# A Strand, a Helix and a Basic Loop: How an Antibody Fv Meets a DUF5405 Domain

## The starting interface

The target is a DUF5405 domain-containing protein from Bastillevirinae, a group of bacterial viruses. The binder is an antibody Fv, a heavy-chain variable domain paired with a light-chain one. Every structure and every ranking here is computed by a structure prediction model; nothing has been measured.

Target sequence: MNIQLNENYKLTSDQHNVILNRKNKKKEDNPNTEDTYSAIAFYPNLEQACNGLIDKEIRLSEATSIEQLVNDMTKLKDEIVVAIKESGGK

Starting design, VH and VL: VH: QVQLVESGAEVKKPGSSVKVSCKASGGDFYNFAISWVRQAPGQGPEWMGGIRLMDGETKYAPKFQGRVTITADDFAGTVYMELSSLRSEDTAMYYCAKALFDFYFDDPDVWGKGTTVTVSS VL: QSVLTQPPSVSAAPGQKVTISCSGSSSNIEDGYVSWYQQLPGTAPKLLIYDDDKRLSGIPDRFSGSKSGTSATLGITGLQTGDEADYYCGTDDSSLDLPGVFGGGTKLTVL

A model of the two together, with the target as the first chain:
């Protein structure tokens, strides 16, 4: 499995897990390098991985109001749904 | 929200051991990376070690290797830290903390309230 | 003694700006990711900033982080009396093989 959810996140899998990956920050002015990702969480299934991403993004959000936070999470949820549909998954 | 609660304060004699528990509630326990961090009076925090709950992998700071053991009980939702061969220099506040990103020990985000371990004759 | 060096104290008046420095090395601040913590008396540290310059949810935009080379800086504008606390920088260190090293702390006094 290799599903790009949005600019910053993708899902991969191994024999037992759905793996949530986050894009690494580029440390230097080296714009020609390919983006790299690091595993940040492991889940037994796709549903738990998606719920887990939403919970993490709530914690990481720089939103300054509840209204902005809800907007941001709604957009994230829509991105996840679109990405899953395009991959042919459930 | 994730909450962490350490066991109560302890007074110990030099040469003994202490075992502190950290009960987690909320969140997805098996994905947590839990660290133990101590803070002596007037000092900065000091990372001691941690456990990645998904696979049980542990890491220890070299300073504590051989004296510290970190374990977990998945059913109780609890992580334990045992520190042996106690000395007066081990007198500190001990915290458990959940990393911001579950797979790595970096950036402790959710901290317990801490528990005091006092080592005195 | 920490591999991350912070000034012992800083002070400023309400409404002003203060910066808190954190000096390290290539094996920690430069190559790693810097975090900043606030510790009010009698409480656990609170994570404010991660990945050098990103605020966690609920942290006011008066708090900012930056990094240049082996040095990192926490900036606090519009100082309030409630900002009086100890502040710590943190990062990983590849040379020591530690996922967390912390500075010795800086006491902020708002006069």
């Amino acid at each position: 499995m290799n599903i790009q959810l949005n600019e910053n996140y993708k899902l991969t899998s191994d024999q037992h897990n759905v793996i949530l990956n986050r894009k690494n920050k580029k440390k230097e002015d080296n714009p020609n390098t390919e983006d790299t990702y690091s595993a940040i969480a492991f889940y037994p299934n796709l549903e738990q991985a998606c719920n887990g991403l939403i919970d993490k993004e709530i914690r990481l959000s720089e939103a300054t109001s509840i209204e902005q936070l809800v907007n941001d999470m709604t957009k994230l949820k829509d991105e996840i749904v679109v990405a899953i549909k395009e991959s042919g998954g459930k | 929200q994730v909450q962490l609660v350490e066991s109560g304060a302890e007074v110990k004699k030099p040469g003994s051991s202490v075992k502190v528990s950290c009960k987690a509630s909320g969140g997805d326990f098996y994905n947590f990376a839990i660290s133990w961090v101590r803070q002596a009076p007037g000092q900065g925090p000091e990372w001691m070690g941690g456990i990645r709950l998904m696979d049980g992998e542990t890491k220890y700071a070299p300073k504590f290797q051989g004296r510290v053991t970190i374990t977990a009980d998945d059913f109780a939702g609890t992580v334990y830290m045992e520190l042996s061969s106690l000395r007066s220099e081990d007198t500190a506040m001990y915290y458990c903390a959940k990393a911001l990103f579950d797979f790595y020990f970096d950036d402790p985000d959710v901290w317990g309230k801490g528990t005091t371990v006092t080592v005195s004759s | 003694q920490s591999v991350l060096t912070q000034p012992p104290s800083v002070s400023a008046a309400p409404g002003q700006k203060v910066t808190i420095s954190c000096s390290g090395s290539s094996s920690n601040i430069e190559d790693g990711y810097v975090s900043w913590y606030q510790q009010l008396p009698g409480t656990a540290p609170k994570l404010l900033i991660y990945d050098d310059d990103k605020r966690l949810s609920g942290i006011p935009d008066r708090f900012s982080g930056s990094k240049s080379g082996t040095s990192a800086t926490l900036g606090i504008t519009g100082l309030q009396t409630g900002d009086e606390a100890d502040y710590y920088c943190g990062t990983d260190d590849s040379s020591l093989d530690l996922p967390g090293v912390f500075g010795g702390g800086t006491k902020l006094t708002v006069l």

Binder residues carry the prefix H: or L:, and residues without a prefix belong to the target. Numbering runs sequentially along each chain.

The binding site combines three surfaces. One is a strand, S38 to Y43, mostly small or greasy. The second is a helix presenting K56, I58, R59 and L60, which runs into a loop containing E62. The third is a basic patch formed by R22 on a neighboring strand and K25 in the loop after it.

In the starting design, the heavy chain covers the strand. H:F103 in CDR-H3 lies against A39, I40 and F42 and pairs backbone to backbone with I40, while H:F101 reaches R22, I40 and L60. Two acids in the same loop form salt bridges: H:D102 with K56 and H:D109 with R59. The light chain covers the helix end and the basic patch. L:D51, L:D52 and L:D53 face R22 and K25, L:R55 pairs with E62, and L:L56 rests on R59 and L60.

## The light chain at the basic loop and the helix end

The first design carries the substitution L:Y33F, in CDR-L1. It ranks about level with the starting design, which remains the working design. L:Y33 lies against K25, and its side chain hydrogen-bonds to that residue's backbone. Phenylalanine keeps the contact with K25 but has no hydroxyl, so the hydrogen bond goes. A backbone pairing between H:D102 and I40 also drops out of the model. The near-tie suggests that the aromatic ring matters more here than the hydroxyl.

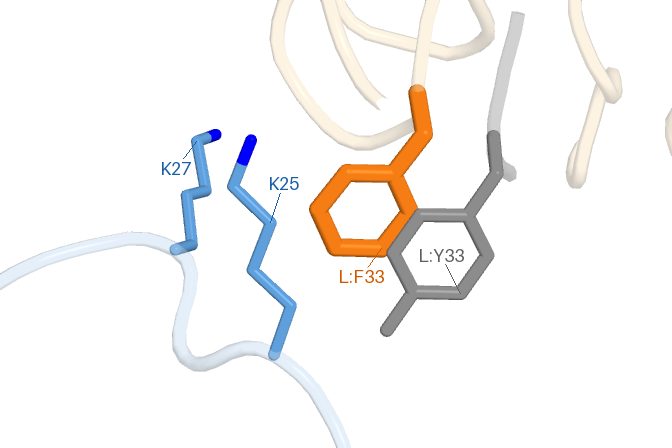
L:Y33F beside K25 and K27, with the old side chain in gray, the new one in orange and target residues in blue. Here and below, any dashes link polar atoms that lie close in one sampled model; some don't hold up in repeat predictions, and the text doesn't count them.

The next design changes two neighbors in CDR-L2 together, L:L56Q and L:S57G. It ranks lower than the working design and is set aside. Before the change, L:L56 covers R59 and L60. L:S57 touches R59, bonds through its side chain to the backbone of I58, and pairs backbone to backbone with R59 and S61. Afterward the model places neither new residue with confidence. Glutamine is more polar than leucine and glycine has no side chain to offer, so either loss could plausibly contribute; this design cannot separate them.

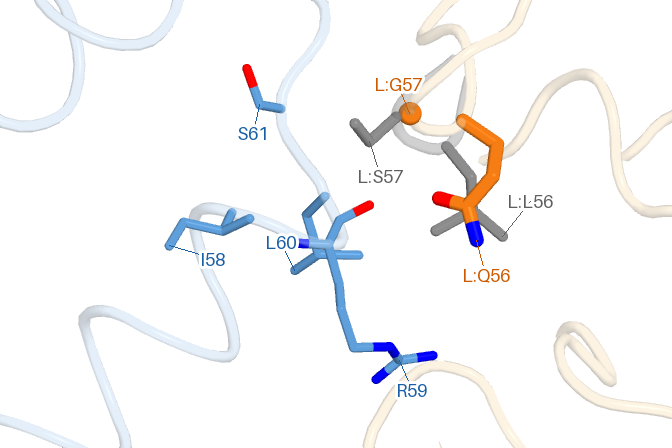
L:L56Q and L:S57G near I58, R59, L60 and S61.

## CDR-H3 along the strand

H:F103I replaces an aromatic residue with a smaller, branched aliphatic one in the middle of CDR-H3. The result is a better predicted binder, and it becomes the working design. Phenylalanine touches A39, I40 and F42 and shares a backbone pairing with I40. Isoleucine is modelled against A39 and I40 only, so the list of contacts gets shorter, not longer. A likely reason for the gain is size: a compact greasy side chain may suit this stretch of small and aliphatic residues better than a bulky ring.

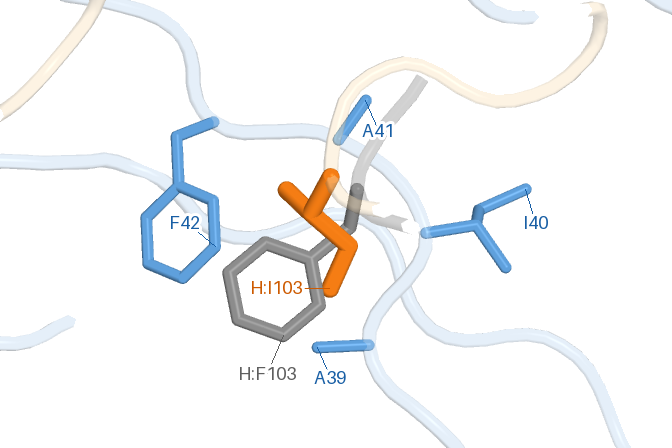
H:F103I against the strand residues A39, I40, A41 and F42.

One position earlier, H:D102T exchanges an acid for a neutral, polar residue. This design ranks far lower, and the working design stands. H:D102 forms a salt bridge with K56 on the helix, whereas the threonine has no reliably modelled position. Threonine carries no charge to answer the lysine, which probably accounts for at least part of the drop.

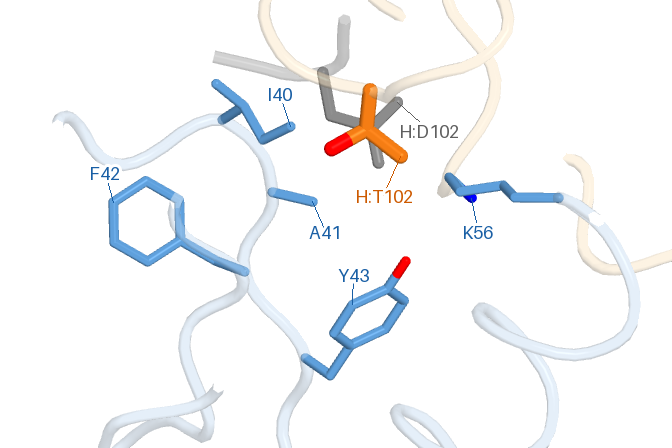
H:D102T between the strand residues I40 to Y43 and K56 on the helix.

Toward the far end of the loop, H:D109E keeps the negative charge and lengthens the side chain by one carbon. It proves a poorer predicted binder and is not carried forward. H:D109 forms a salt bridge with R59, but the model does not settle on a position for the glutamate. Since the charge is unchanged, the extra length is the likely problem.

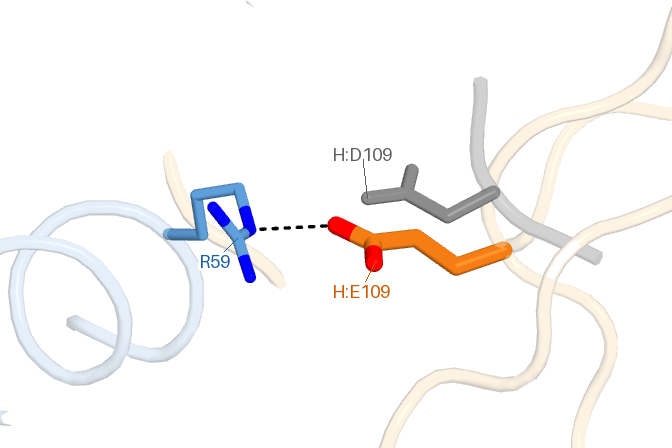
H:D109E facing R59.

## CDR-L2 over the helix end

L:S57F puts a large aromatic side chain where a small polar one had been, above the end of the helix. The design ranks higher and becomes the working design. Serine's side-chain hydrogen bond to the backbone of I58 is lost, yet the backbone pairings with R59 and S61 remain. The new ring reaches R59, S61, A63 and L69, a wider area than serine covered with R59 alone. The added greasy contact, particularly with A63 and L69, probably outweighs the missing hydrogen bond.

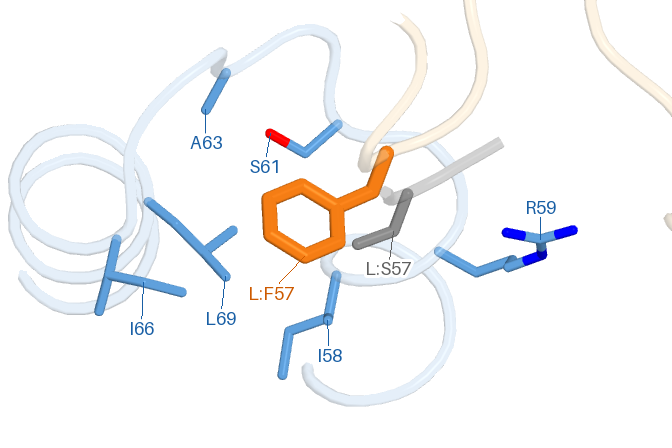
L:S57F near I58, R59, S61, A63, I66 and L69.

## The middle of CDR-H3

H:Y104M swaps an aromatic residue bearing a hydroxyl for a flexible, greasy one. This is a better predicted binder, and it becomes the working design. The tyrosine touches S38 and hydrogen-bonds to it, while the methionine has no steady contact with the target. Elsewhere, the side chain of L:Y33 regains its hydrogen bond to the backbone of K25. The local contacts do not explain the improvement.

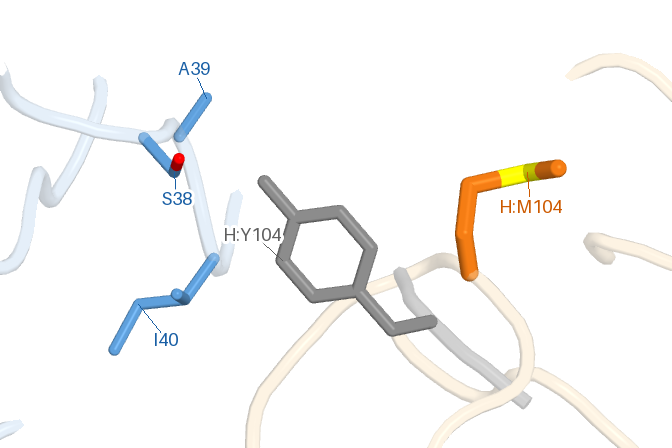
H:Y104M near S38, A39 and I40.

H:D102R returns to the acid beside the strand and reverses its charge. The design ranks far lower and is dropped. In this version of the working design, H:D102 is modelled making only slight contact with I40, without the salt bridge to K56 seen earlier, and the arginine cannot be placed reliably. Still, a positive side chain in a neighborhood that includes K56 would be expected to meet repulsion, which fits the result.

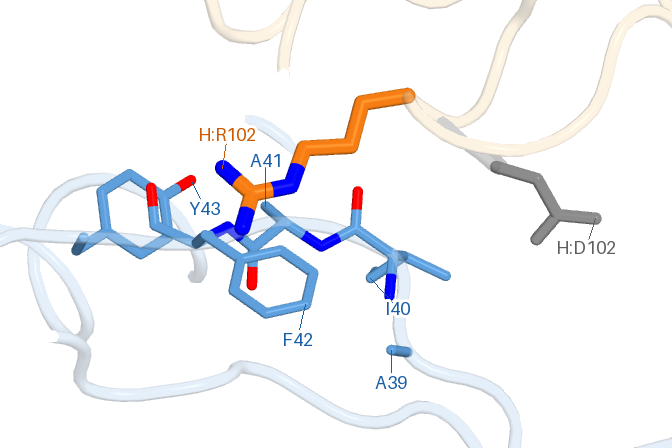
H:D102R laid onto the earlier design's pose, near A39, I40, A41, F42 and Y43.

The following design pairs H:F101G in CDR-H3 with L:K54R in CDR-L2. It ranks lower, so the working design is unchanged. H:F101 covers R22 and L60; glycine leaves only a faint contact with I40. On the light chain, L:K54 sits near the like-charged R22, while the arginine forms a salt bridge with E62. The model also loses the salt bridge from L:D51 to R22 and the contact between L:L56 and L60. Losing an aromatic side chain is a plausible cause, but the two substitutions were not tested apart here.

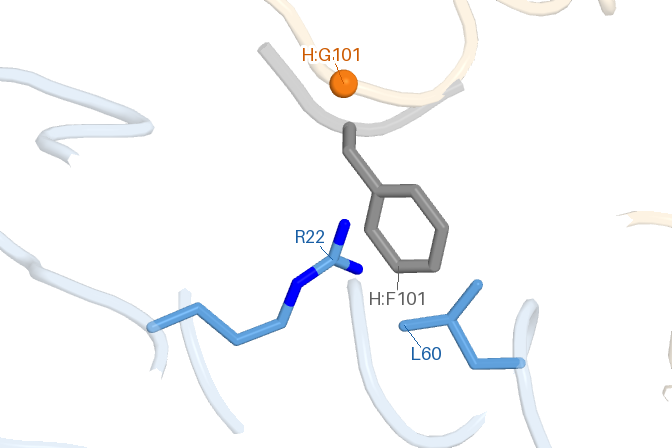
H:F101G beside R22 and L60.

## CDR-L2 and its framework neighbor

L:F57W enlarges the aromatic side chain above the helix end. It ranks far lower and is not kept. The backbone pairings with R59 and S61 survive, and tryptophan still touches R59 and L69 while adding A63 and S65; only the side-chain contact with S61 goes. The contacts therefore do not account for so large a fall, though the bulkier ring system may simply fit less well.

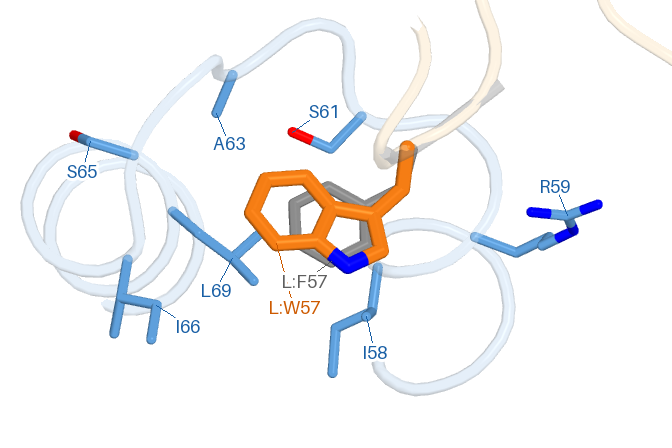
L:F57W among I58, R59, S61, A63, S65, I66 and L69.

Next door, L:L56F replaces an aliphatic side chain with an aromatic one. This too is a far poorer predicted binder, and the working design stays. Leucine rests on R59 and L60, whereas phenylalanine has no dependable position in the model. Both residues are greasy, so the difference more likely lies in size and shape than in polarity.

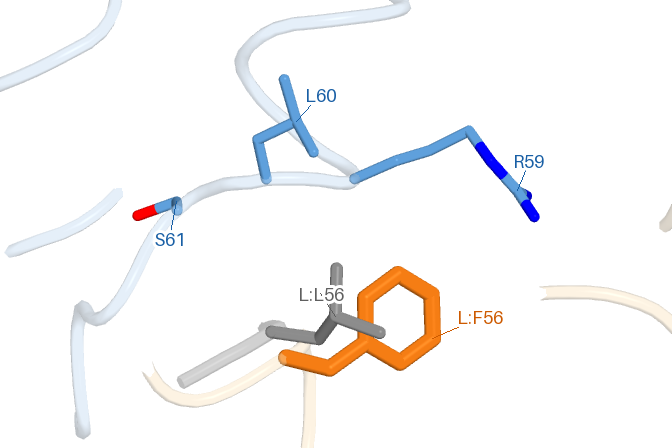
L:L56F beside R59, L60 and S61.

L:Y50R and L:R55Y come together, the first in the framework next to CDR-L2 and the second within the loop. The design ranks far lower and is discarded. L:Y50 touches L60 and hydrogen-bonds through its side chain to that residue's backbone. The arginine keeps both interactions but brings a positive charge close to R22. At position 55, the backbone hydrogen bond to E62 persists, while tyrosine replaces the salt bridge with simple contact. L:L56 also loses L60, and L:F57 loses its side-chain contact with R59. Both substitutions make the charge pattern less favorable, a reasonable explanation that cannot be divided between them.

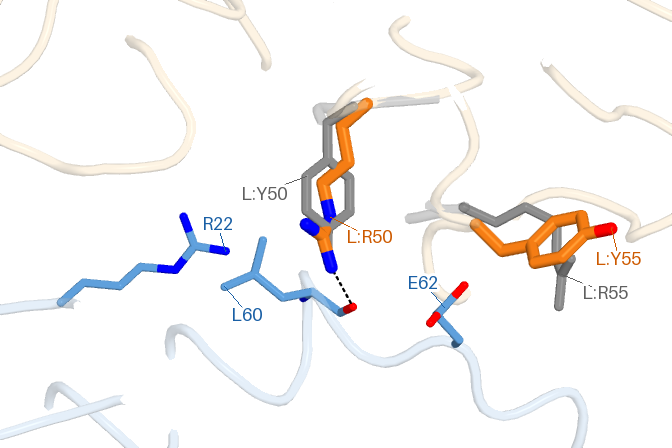
L:Y50R and L:R55Y near R22, L60 and E62.

L:L56S then tries a small, polar residue in leucine's place. It ranks far lower, leaving the working design as it was. The leucine's contacts with R59 and L60 have no confidently modelled replacement. Serine is probably too small and too polar to cover this greasy spot.

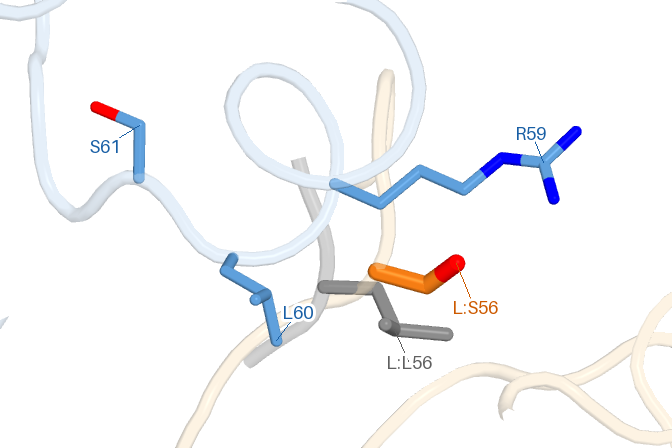
L:L56S beside R59, L60 and S61.

## The tip of CDR-H3

H:F101E exchanges an aromatic side chain for an acidic one. The design ranks far lower and goes no further. Glutamate does form a salt bridge with R22, and it touches R22 and I40, but contact with L60 disappears. The light chain loses salt bridges from L:D51 to R22 and from L:D52 to K25, along with the hydrogen bond from L:Y33 to K25. A charged group is a poor substitute for a ring against leucine, which probably matters more than the new salt bridge.

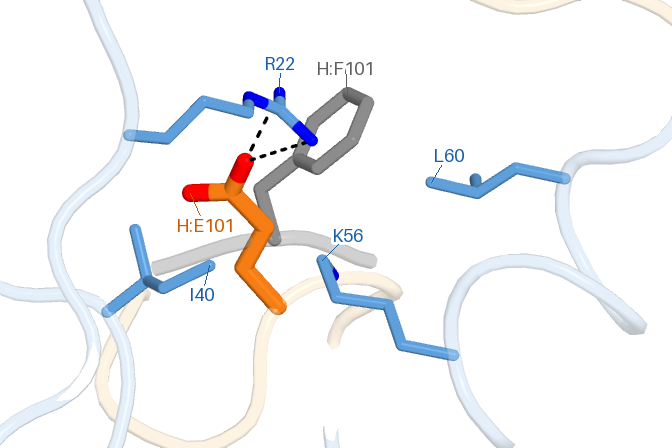
H:F101E near R22, I40, K56 and L60.

## CDR-L3, away from the target

L:D97N and L:L98G are introduced together in CDR-L3. The pair gives a better predicted binder, which becomes the working design. Neither position has steady contact with the target before or after the change. The one gain listed at the interface is distant: H:M104 now touches S38. The contacts offer no direct explanation, and the two substitutions cannot be credited separately.

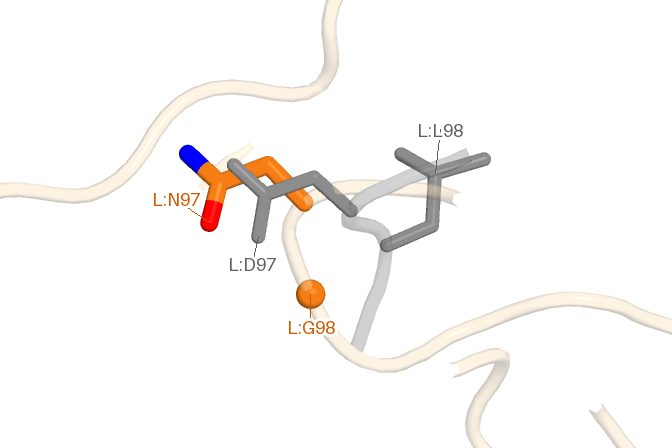
L:D97N and L:L98G in CDR-L3, with no target residue close enough to be drawn.

## CDR-H1 at the strand's end

H:N31M replaces a polar side chain with a greasy one in CDR-H1. It ranks lower, and the working design is retained. H:N31 touches A41 and hydrogen-bonds through its side chain to the backbone of F42; methionine touches F42 instead. H:F101 gains I40 and H:D102 gains contacts with I40 and A41, but H:M104 loses S38. The missing hydrogen bond is the likeliest reason, since methionine's side chain cannot readily replace it.

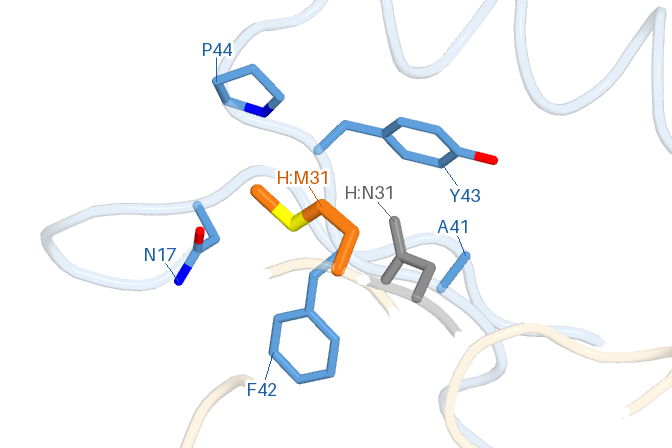
H:N31M near N17, A41, F42, Y43 and P44.

## The assembled interface

The overall best is the design carrying H:F103I, H:Y104M, L:S57F, L:D97N and L:L98G. It ranks far higher than the starting design, and its interface is modelled with confidence.

Final design, VH and VL: VH: QVQLVESGAEVKKPGSSVKVSCKASGGDFYNFAISWVRQAPGQGPEWMGGIRLMDGETKYAPKFQGRVTITADDFAGTVYMELSSLRSEDTAMYYCAKALFDIMFDDPDVWGKGTTVTVSS VL: QSVLTQPPSVSAAPGQKVTISCSGSSSNIEDGYVSWYQQLPGTAPKLLIYDDDKRLFGIPDRFSGSKSGTSATLGITGLQTGDEADYYCGTDDSSLNGPGVFGGGTKLTVL

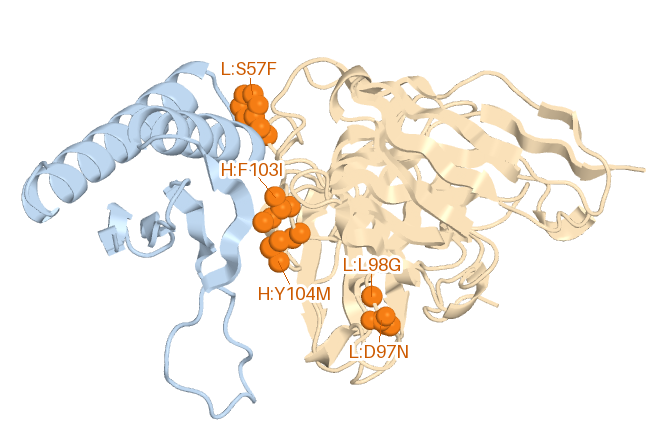
The whole final complex, with the target in pale blue, the binder in pale orange and the side chains that differ from the start as orange spheres.

## What this target wants from a binder

The predictions favor a heavy chain that lines the strand with modest greasy side chains and keeps its charges at the edges. Position H:103 favors isoleucine over phenylalanine, and H:104 favors methionine over tyrosine, though the contacts leave the second preference unexplained. H:101 calls for an aromatic side chain reaching R22 and L60: glutamate fares far worse, and glycine also falls short, although it was tried alongside another change. H:31 favors asparagine, which can bond to the backbone of F42.

The acids in CDR-H3 are specific in their demands. H:102 favors aspartate near K56, with both neutral threonine and positive arginine ranking far lower. H:109 favors aspartate over the longer glutamate opposite R59.

On the light chain, L:56 favors leucine over R59 and L60. Serine and phenylalanine both fall far short, and glutamine fares poorly in a paired change. L:57 favors phenylalanine, ahead of both the smaller serine and the larger tryptophan. At L:33 an aromatic ring against K25 seems sufficient, with or without the hydroxyl. Keeping L:Y50 near L60 and L:R55 opposite E62 is the safer course, though those two were only changed together.

What to avoid, then, is added positive charge near R22 or K56, polar replacements where leucine or an aromatic ring covers L60, and the assumption that a larger side chain always fills a site better. The CDR-L3 pair adds a caution of its own: a predicted gain can come from residues that never touch the target, and contacts alone will not reveal why.